Nanobody design against a Micromonospora DUF6924 protein

The target is a DUF6924 domain-containing protein from Micromonospora, and the sequence used may be just one domain of it. The site is built largely from loops, with neighboring helix and strand, and mixes aromatic and acidic side chains.

Target: MAELPGTWSVPVVRADFTDDAVWNQIKESIAEPTEEGFGADVDFVEDRALNGLDEATIVASYPPSYPHDYRHPVLFVIDAIAVTTPGHPVLVINLNAGVDARPFRALPRQVQAIQNNLSLANMDYIEFATSTGADGVFRGF

Starting nanobody: EVQLVESGGGLVQTGDSLRLSCAASGSTFRHNPFAWFRQAPGKQRELVARVLPNGIAGYADFAKVRFTISRDTAKQTVYLQMSSLRPEDTAVYYCAVKIRGEDYWGQGTQVTVSS

Computed backbone of the complex, before any changes:
Amino acid sequence: MAELPGTWSVPVVRADFTDDAVWNQIKESIAEPTEEGFGADVDFVEDRALNGLDEATIVASYPPSYPHDYRHPVLFVIDAIAVTTPGHPVLVINLNAGVDARPFRALPRQVQAIQNNLSLANMDYIEFATSTGADGVFRGF
Amino acid sequence: EVQLVESGGGLVQTGDSLRLSCAASGSTFRHNPFAWFRQAPGKQRELVARVLPNGIAGYADFAKVRFTISRDTAKQTVYLQMSSLRPEDTAVYYCAVKIRGEDYWGQGTQVTVSS
Repeated sequence: MAELPGTWSVPVVRADFTDDAVWNQIKESIAEPTEEGFGADVDFVEDRALNGLDEATIVASYPPSYPHDYRHPVLFVIDAIAVTTPGHPVLVINLNAGVDARPFRALPRQVQAIQNNLSLANMDYIEFATSTGADGVFRGF
Repeated sequence: EVQLVESGGGLVQTGDSLRLSCAASGSTFRHNPFAWFRQAPGKQRELVARVLPNGIAGYADFAKVRFTISRDTAKQTVYLQMSSLRPEDTAVYYCAVKIRGEDYWGQGTQVTVSS
């Protein structure tokens, strides 16, 4: 059974390998620090075995803990929708047990706010998931 | 422009304690997570511990009981307190910082634990 590698930061998983230029554009947008200097604490994961896999399969490949009993609270996926849709909405997946929340989409520039607030336990996943626009995309509060 | 300088390594005996320090220069410290990794001869570099800007820490399984990572913003320094050291802890220990999705590394400090 294939497993995602353990990462010391929140994973951003490449699941569409059809356009390297768009992938690099999305990475740069995610990585851009805010005016206040806050940057995303993420690891970009590029395993071609994940190309075209659906959300459930990618989540099943994620290690149950790393480095210790810690599991990252959230997973980001750059799938075909992210690559081909204007604004490149990144798939956001809850990894916390006991939270019943569906995936949602977020603009790449919003990844650091989601990641940092969830990693620091400042906010809950549902606060972001319920603040999306009519199209299901989180663009900020 | 990012510089990380590890110190505090050395030769110790099984059961000893040792504190490693990682001095960070520049304005990267306050907003960025730091980690300690180690690499034993002939082995791949492996995560030991990481610490978020607010002090929340995570540990590899082998480290979670015996090692403590911490950060001191006033001194711009990250520490790894190691206790109950074993020969298998012998390695070069590296400090790392993540900036814009990229890892930046120090040159490492050698820890050698004799039986």

Numbering runs sequentially along each chain, not by an antibody scheme. Every structure and effect here comes from computation, and none has been confirmed by experiment. Each step makes one or more swaps in the working design, the best binder so far, and is judged against it.

1. We begin with H31F in CDR1, N54E in CDR2 and G101A in CDR3. His31 lies against the target's Phe38, Asn54 against its Leu120, and Gly101 only grazes Ala40, Val42 and Phe44. The trio is predicted to strengthen binding and becomes the working design. Phe31 spreads across target residues Glu36 to Phe38, Glu54 stays on Leu120, and Ala101 meets Phe44. Added nonpolar contact may explain the gain, though no single swap can be credited.

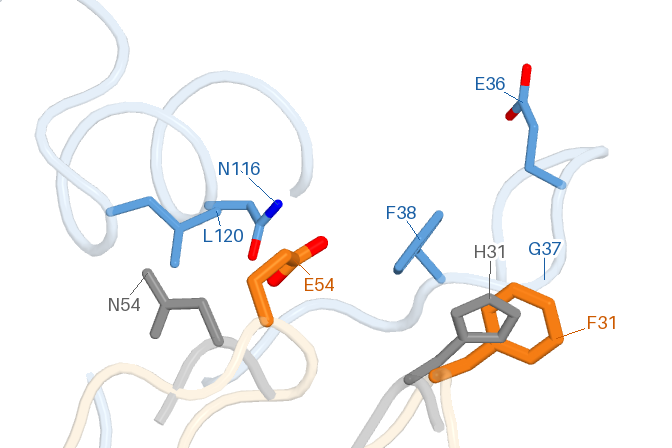
H31F and N54E near target Glu36, Gly37, Phe38, Asn116 and Leu120, with old side chains gray, new ones orange and target residues blue. Throughout, dashed lines are the polar contacts of just the one model drawn; some don't hold up in repeat predictions, and the text doesn't count them.

2. K98I replaces a CDR3 lysine that runs along the target's Trp8, Ser9, Asp41 and Val42 and forms a salt bridge with Asp43. Predicted binding is far worse, and the complex cannot be modelled reliably. A short, branched, neutral side chain probably lacks both the reach and the charge needed here.

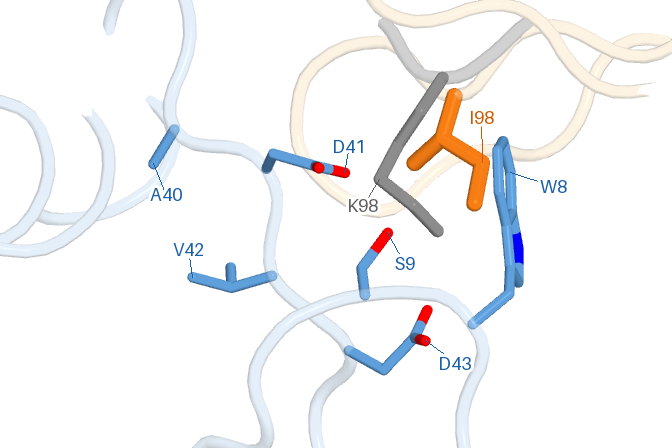
K98I, laid onto the earlier pose, near target Trp8, Asp41, Val42 and Asp43.

3. Next come E54Y and G58D in CDR2, with D103E in CDR3. Glu54 touches the target's Leu120, Gly58 brushes Tyr70, and Asp103 hydrogen-bonds to Trp8 while sitting near the like-charged Asp43. The combination is computed to be strongly unfavorable. No dependable pose emerges, so the cause stays open, although extra negative charge at 58 may suit this acidic site poorly.

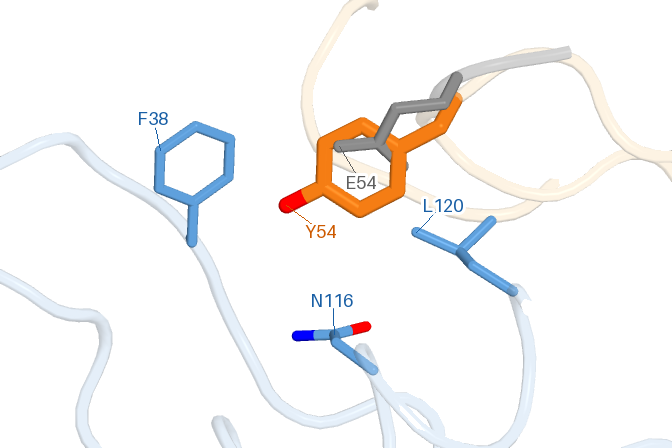
E54Y beside target Phe38, Asn116 and Leu120.

4. A35L enlarges a CDR1 alanine that rests against the target's Trp8. This is predicted to weaken binding severely, leaving no trustworthy placement for the nanobody. Most likely leucine fills space that the indole ring needs.

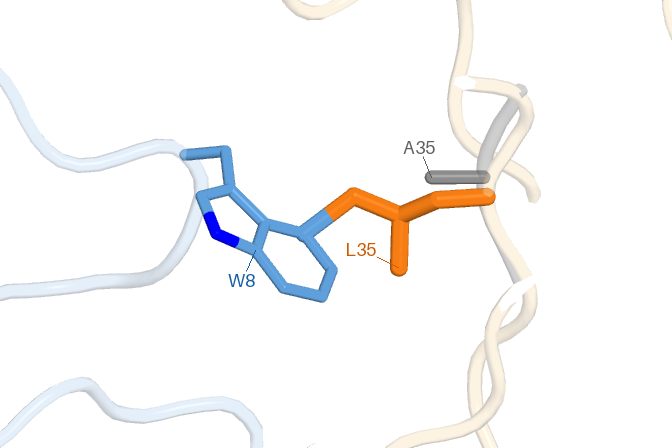
A35L beside target Trp8.

5. Y59K changes a CDR2 tyrosine that now only skims the target's Pro67 and Tyr70. The variant is predicted to bind far better and takes over as the working design. Lys59 hardly reaches the target's Asp69, but the interface shifts: Phe31 gains a backbone-to-backbone hydrogen bond with Gly39, and the binder's Leu52 meets Asp41 and Asn116, while contacts with target Tyr66 and Tyr70 are lost. The benefit may come from this reseating, or from longer-range attraction to an acidic surface.

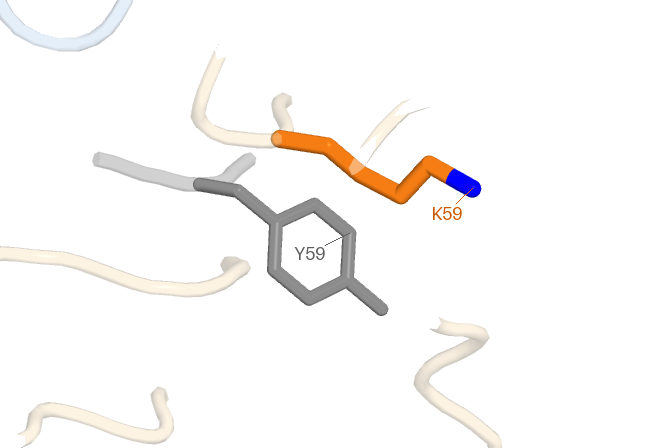
Y59K, with no target residue close enough to be drawn.

6. P33K, E54D and A101P alter all three CDRs. Pro33 sits against the target's Asp41, Glu54 hydrogen-bonds to Asn116 and touches Leu120, and Ala101 contacts Phe44. Together they are predicted to weaken binding greatly, and no reliable pose is found. Removing one proline and adding another could reshape two loops, but the effects cannot be separated.

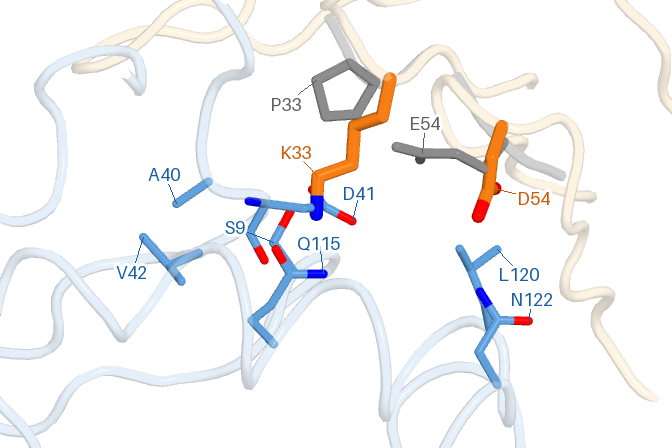
P33K and E54D, laid onto the earlier pose, with target Asp41, Val42, Gln115 and Leu120.

7. K98P and R100N both fall in CDR3. Lys98 pairs with the target's Asp43, while Arg100 pairs with Glu32 and leans on the target's Pro33. The computed result is highly unfavorable, with the binding mode left uncertain. Neither new residue can form a salt bridge, a plausible cause, and proline may also distort the loop.

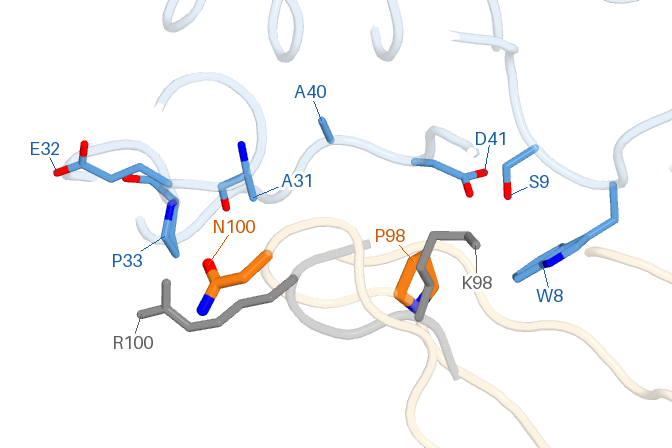
K98P and R100N near target Glu32, Pro33, Ala40 and Asp41.

8. R100L and D103M exchange two CDR3 charges for hydrophobic side chains. Arg100 has its salt bridge to target Glu32, and Asp103 touches Trp8, close to Asp43. This design is predicted to bind much worse. Leu100 keeps the contact with target Pro33 and Met103 that with Trp8, but the Glu32 bridge is gone and Lys98 slips off Asp41. Those losses may outweigh any relief of repulsion near Asp43.

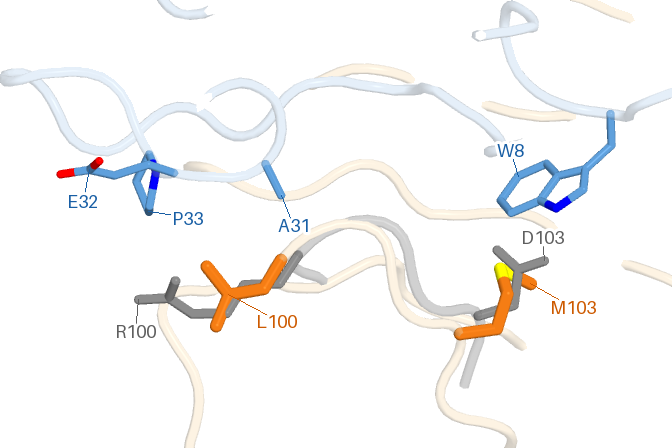
R100L and D103M with target Trp8, Ala31, Glu32 and Pro33.

9. R50I takes out a CDR2 arginine that hydrogen-bonds to the backbone of target Trp8 and forms a salt bridge with Asp41. Binding is predicted to weaken. Ile50 nestles against Trp8 and Tyr70, while the binder's Glu54 loses its bond to Asn116. Nonpolar contact with these rings apparently does not make up for the lost polar interactions.

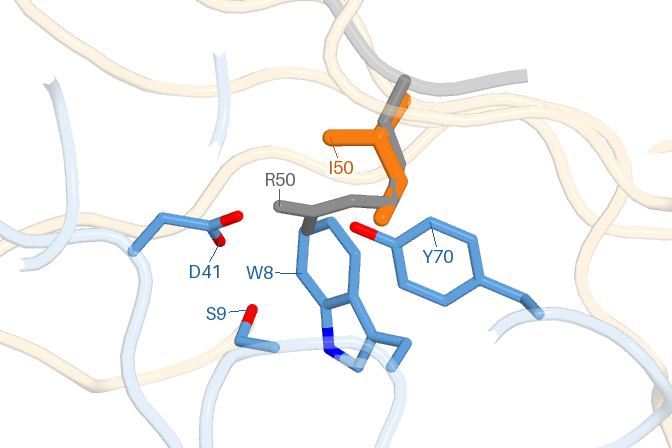
R50I among target Trp8, Ser9, Asp41 and Tyr70.

10. F31K in CDR1 comes with A57Y in CDR2. Phe31 covers target Glu36 to Phe38 and bonds to Gly39 through its backbone, whereas Ala57 scarcely reaches Ser119. The pair is computed to be favorable and is carried forward. Lys31 keeps the Gly37, Phe38 and Gly39 interactions and adds a hydrogen bond to the Glu36 backbone. Tyr57 contacts the target's Tyr70, Ser119 and Leu120 and hydrogen-bonds to Asp41. Both swaps combine packing with a new polar link, so either could contribute.

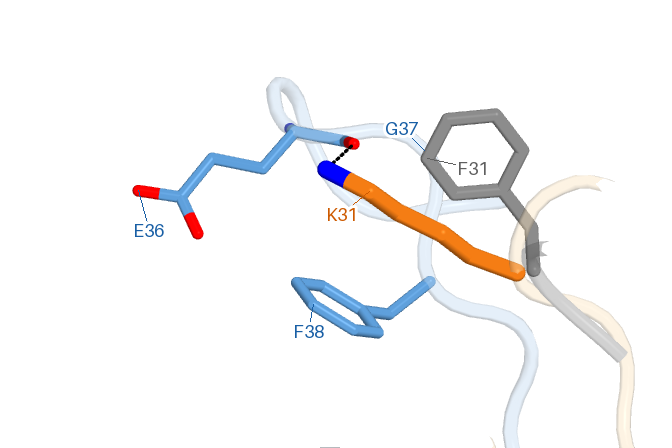
F31K beside target Glu36, Gly37 and Phe38.

11. Y57R replaces that tyrosine, which links the target's Asp41, Tyr70, Ser119 and Leu120. The prediction is for much weaker binding. Arg57 retains Ser119 and Leu120 but loses Tyr70 and, despite its charge, makes no bond to Asp41. A rigid ring tipped with a hydroxyl seems to fit this spot better than a flexible cation.

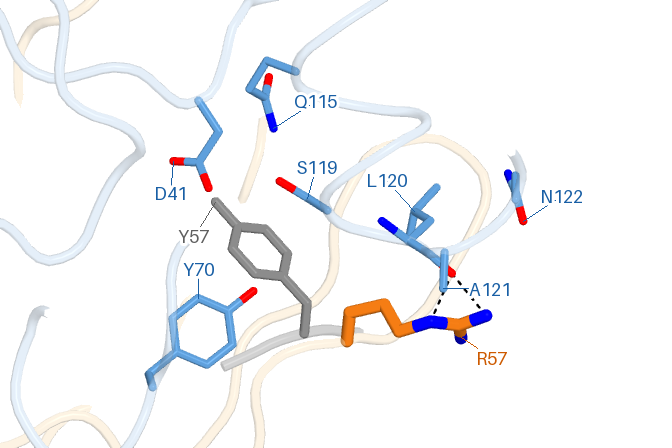
Y57R with target Asp41, Tyr70, Ser119 and Leu120.

12. K98Y puts an aromatic ring in place of the lysine, which now touches target Asp41 and Val42, hydrogen-bonds to the Val42 backbone and pairs with Asp43. It is computed to be very unfavorable, and the nanobody finds no convincing position. As with isoleucine and proline, the ammonium group is missing, and the ring may be too broad as well.

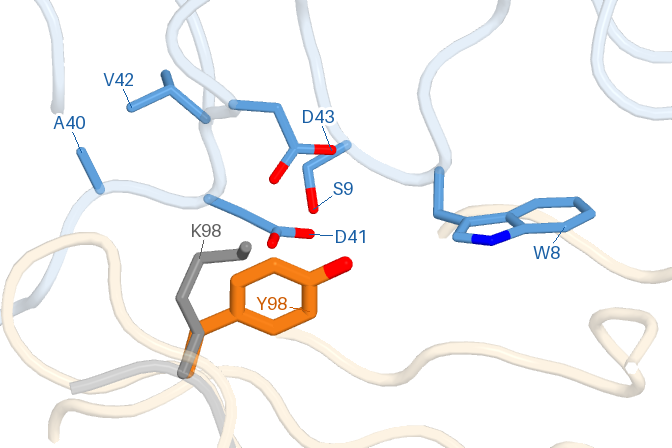
K98Y, laid onto the earlier pose, near target Asp41, Val42 and Asp43.

13. Y57H and G58L change CDR2 neighbors: the tyrosine bonded to target Asp41, and a glycine just within reach of Tyr70. The variant is predicted to bind worse. His57 hydrogen-bonds to the target's Tyr70 and Ser119 backbone, and Leu58 contacts Tyr70, but position 57 no longer engages Asp41 or Leu120. Losing the Asp41 bond echoes the arginine result, although Leu58 may share responsibility.

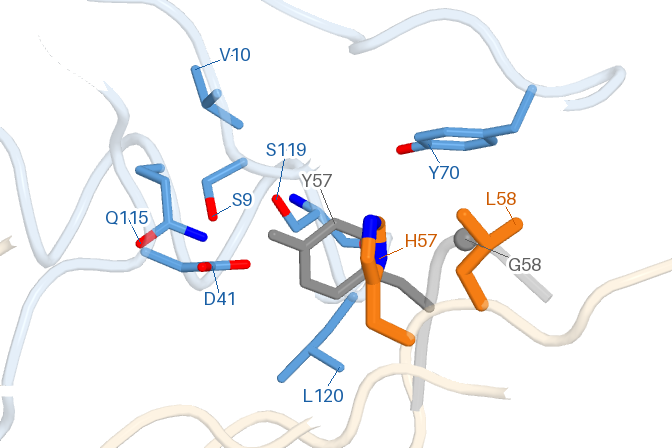
Y57H and G58L with target Asp41, Tyr70, Ser119 and Leu120.

14. R50G and G58P are also in CDR2. Arg50 currently hydrogen-bonds to the target's Ser9 and pairs with Asp41, while Gly58 brushes Tyr70. Predicted binding drops sharply, and no credible complex results. Glycine, like isoleucine, cannot supply the salt bridge, and both swaps could disturb the local backbone.

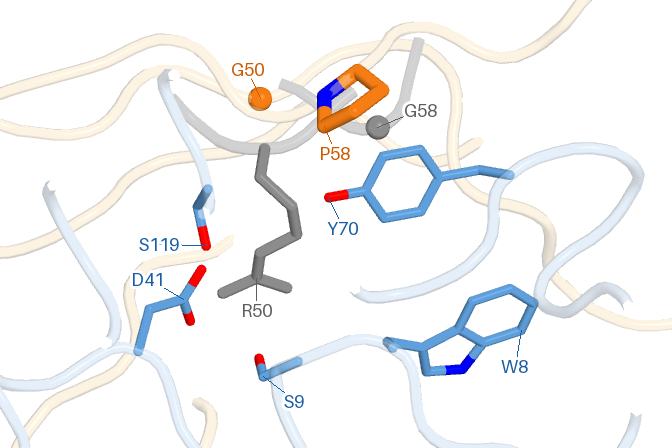
R50G and G58P, laid onto the earlier pose, near target Ser9, Asp41 and Tyr70.

15. G55W adds a large ring to CDR2 where glycine only grazes the target's Leu120. The swap is predicted to weaken binding substantially. Trp55 does contact Leu120, but the binder's Pro33 leaves Gly39 and its framework Glu46 leaves His68. These changes do not clearly explain so large a drop; the loop may need glycine's small size or backbone freedom.

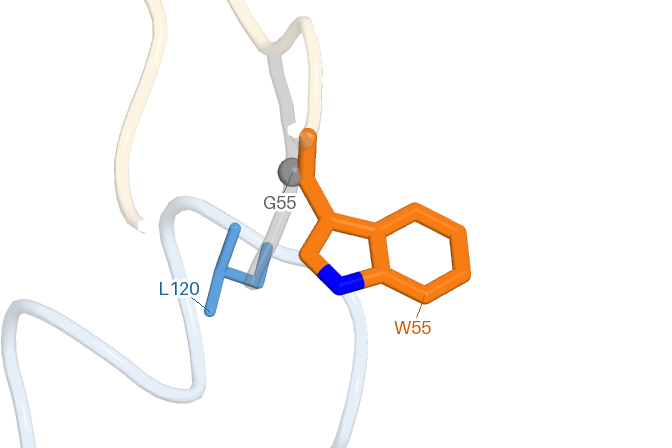
G55W beside target Leu120.

16. R30T, G55L and K98R span the three CDRs. Arg30 and Gly55 have only glancing contact with target Glu36 and Leu120, respectively, while Lys98 holds Val42 and Asp43. The set is predicted to bind far worse, with no reliable pose. Arginine preserves the charge at 98 and may simply fit poorly, but the lost glycine or the swap at 30 could equally be responsible.

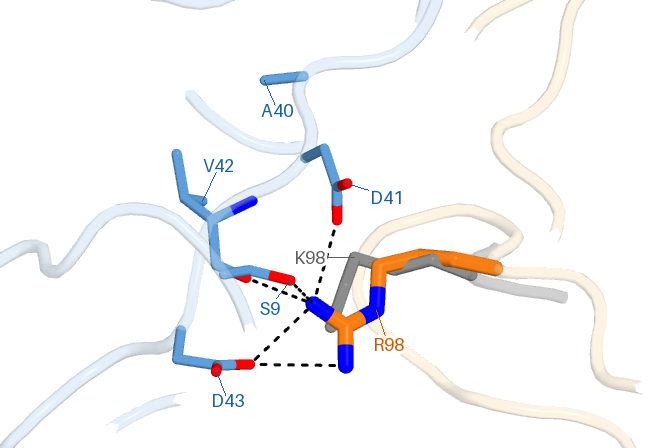
K98R near target Ser9, Asp41, Val42 and Asp43.

The best design overall is the one from step 10, which differs from the start by H31K, N54E, A57Y, Y59K and G101A. It is predicted to bind far better than the starting nanobody, and its interface is modelled with confidence.

Final nanobody: EVQLVESGGGLVQTGDSLRLSCAASGSTFRKNPFAWFRQAPGKQRELVARVLPEGIYGKADFAKVRFTISRDTAKQTVYLQMSSLRPEDTAVYYCAVKIRAEDYWGQGTQVTVSS

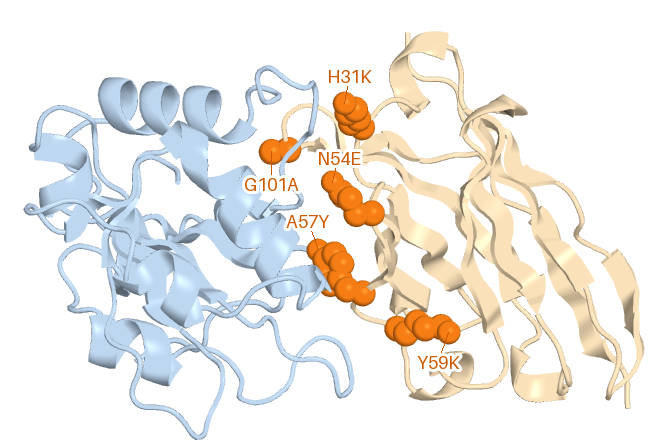
The whole final complex, with the target pale blue, the binder pale orange and side chains that differ from the start as orange spheres.

The predictions favor a binder that meets this target's acidic residues with well-placed partners: Lys98 for Asp43 and the Val42 backbone, Arg50 for Asp41, and probably Arg100 for Glu32. Position 57 does best with tyrosine, which bonds to Asp41 while lying against the target's Tyr70 and Leu120. Lysine is favored over tyrosine at 59, though it makes little direct contact. Lys31 along the target's Glu36 to Gly39 loop and Ala101 against Phe44 belong to favorable combinations, but neither is tested alone.

The models argue against added bulk at Ala35, by the target's Trp8, and at Gly55, by its Leu120. They also disfavor trading the binder's salt bridges for hydrophobic contact, or assuming, as position 57 warns, that any positive charge will suit an acidic site.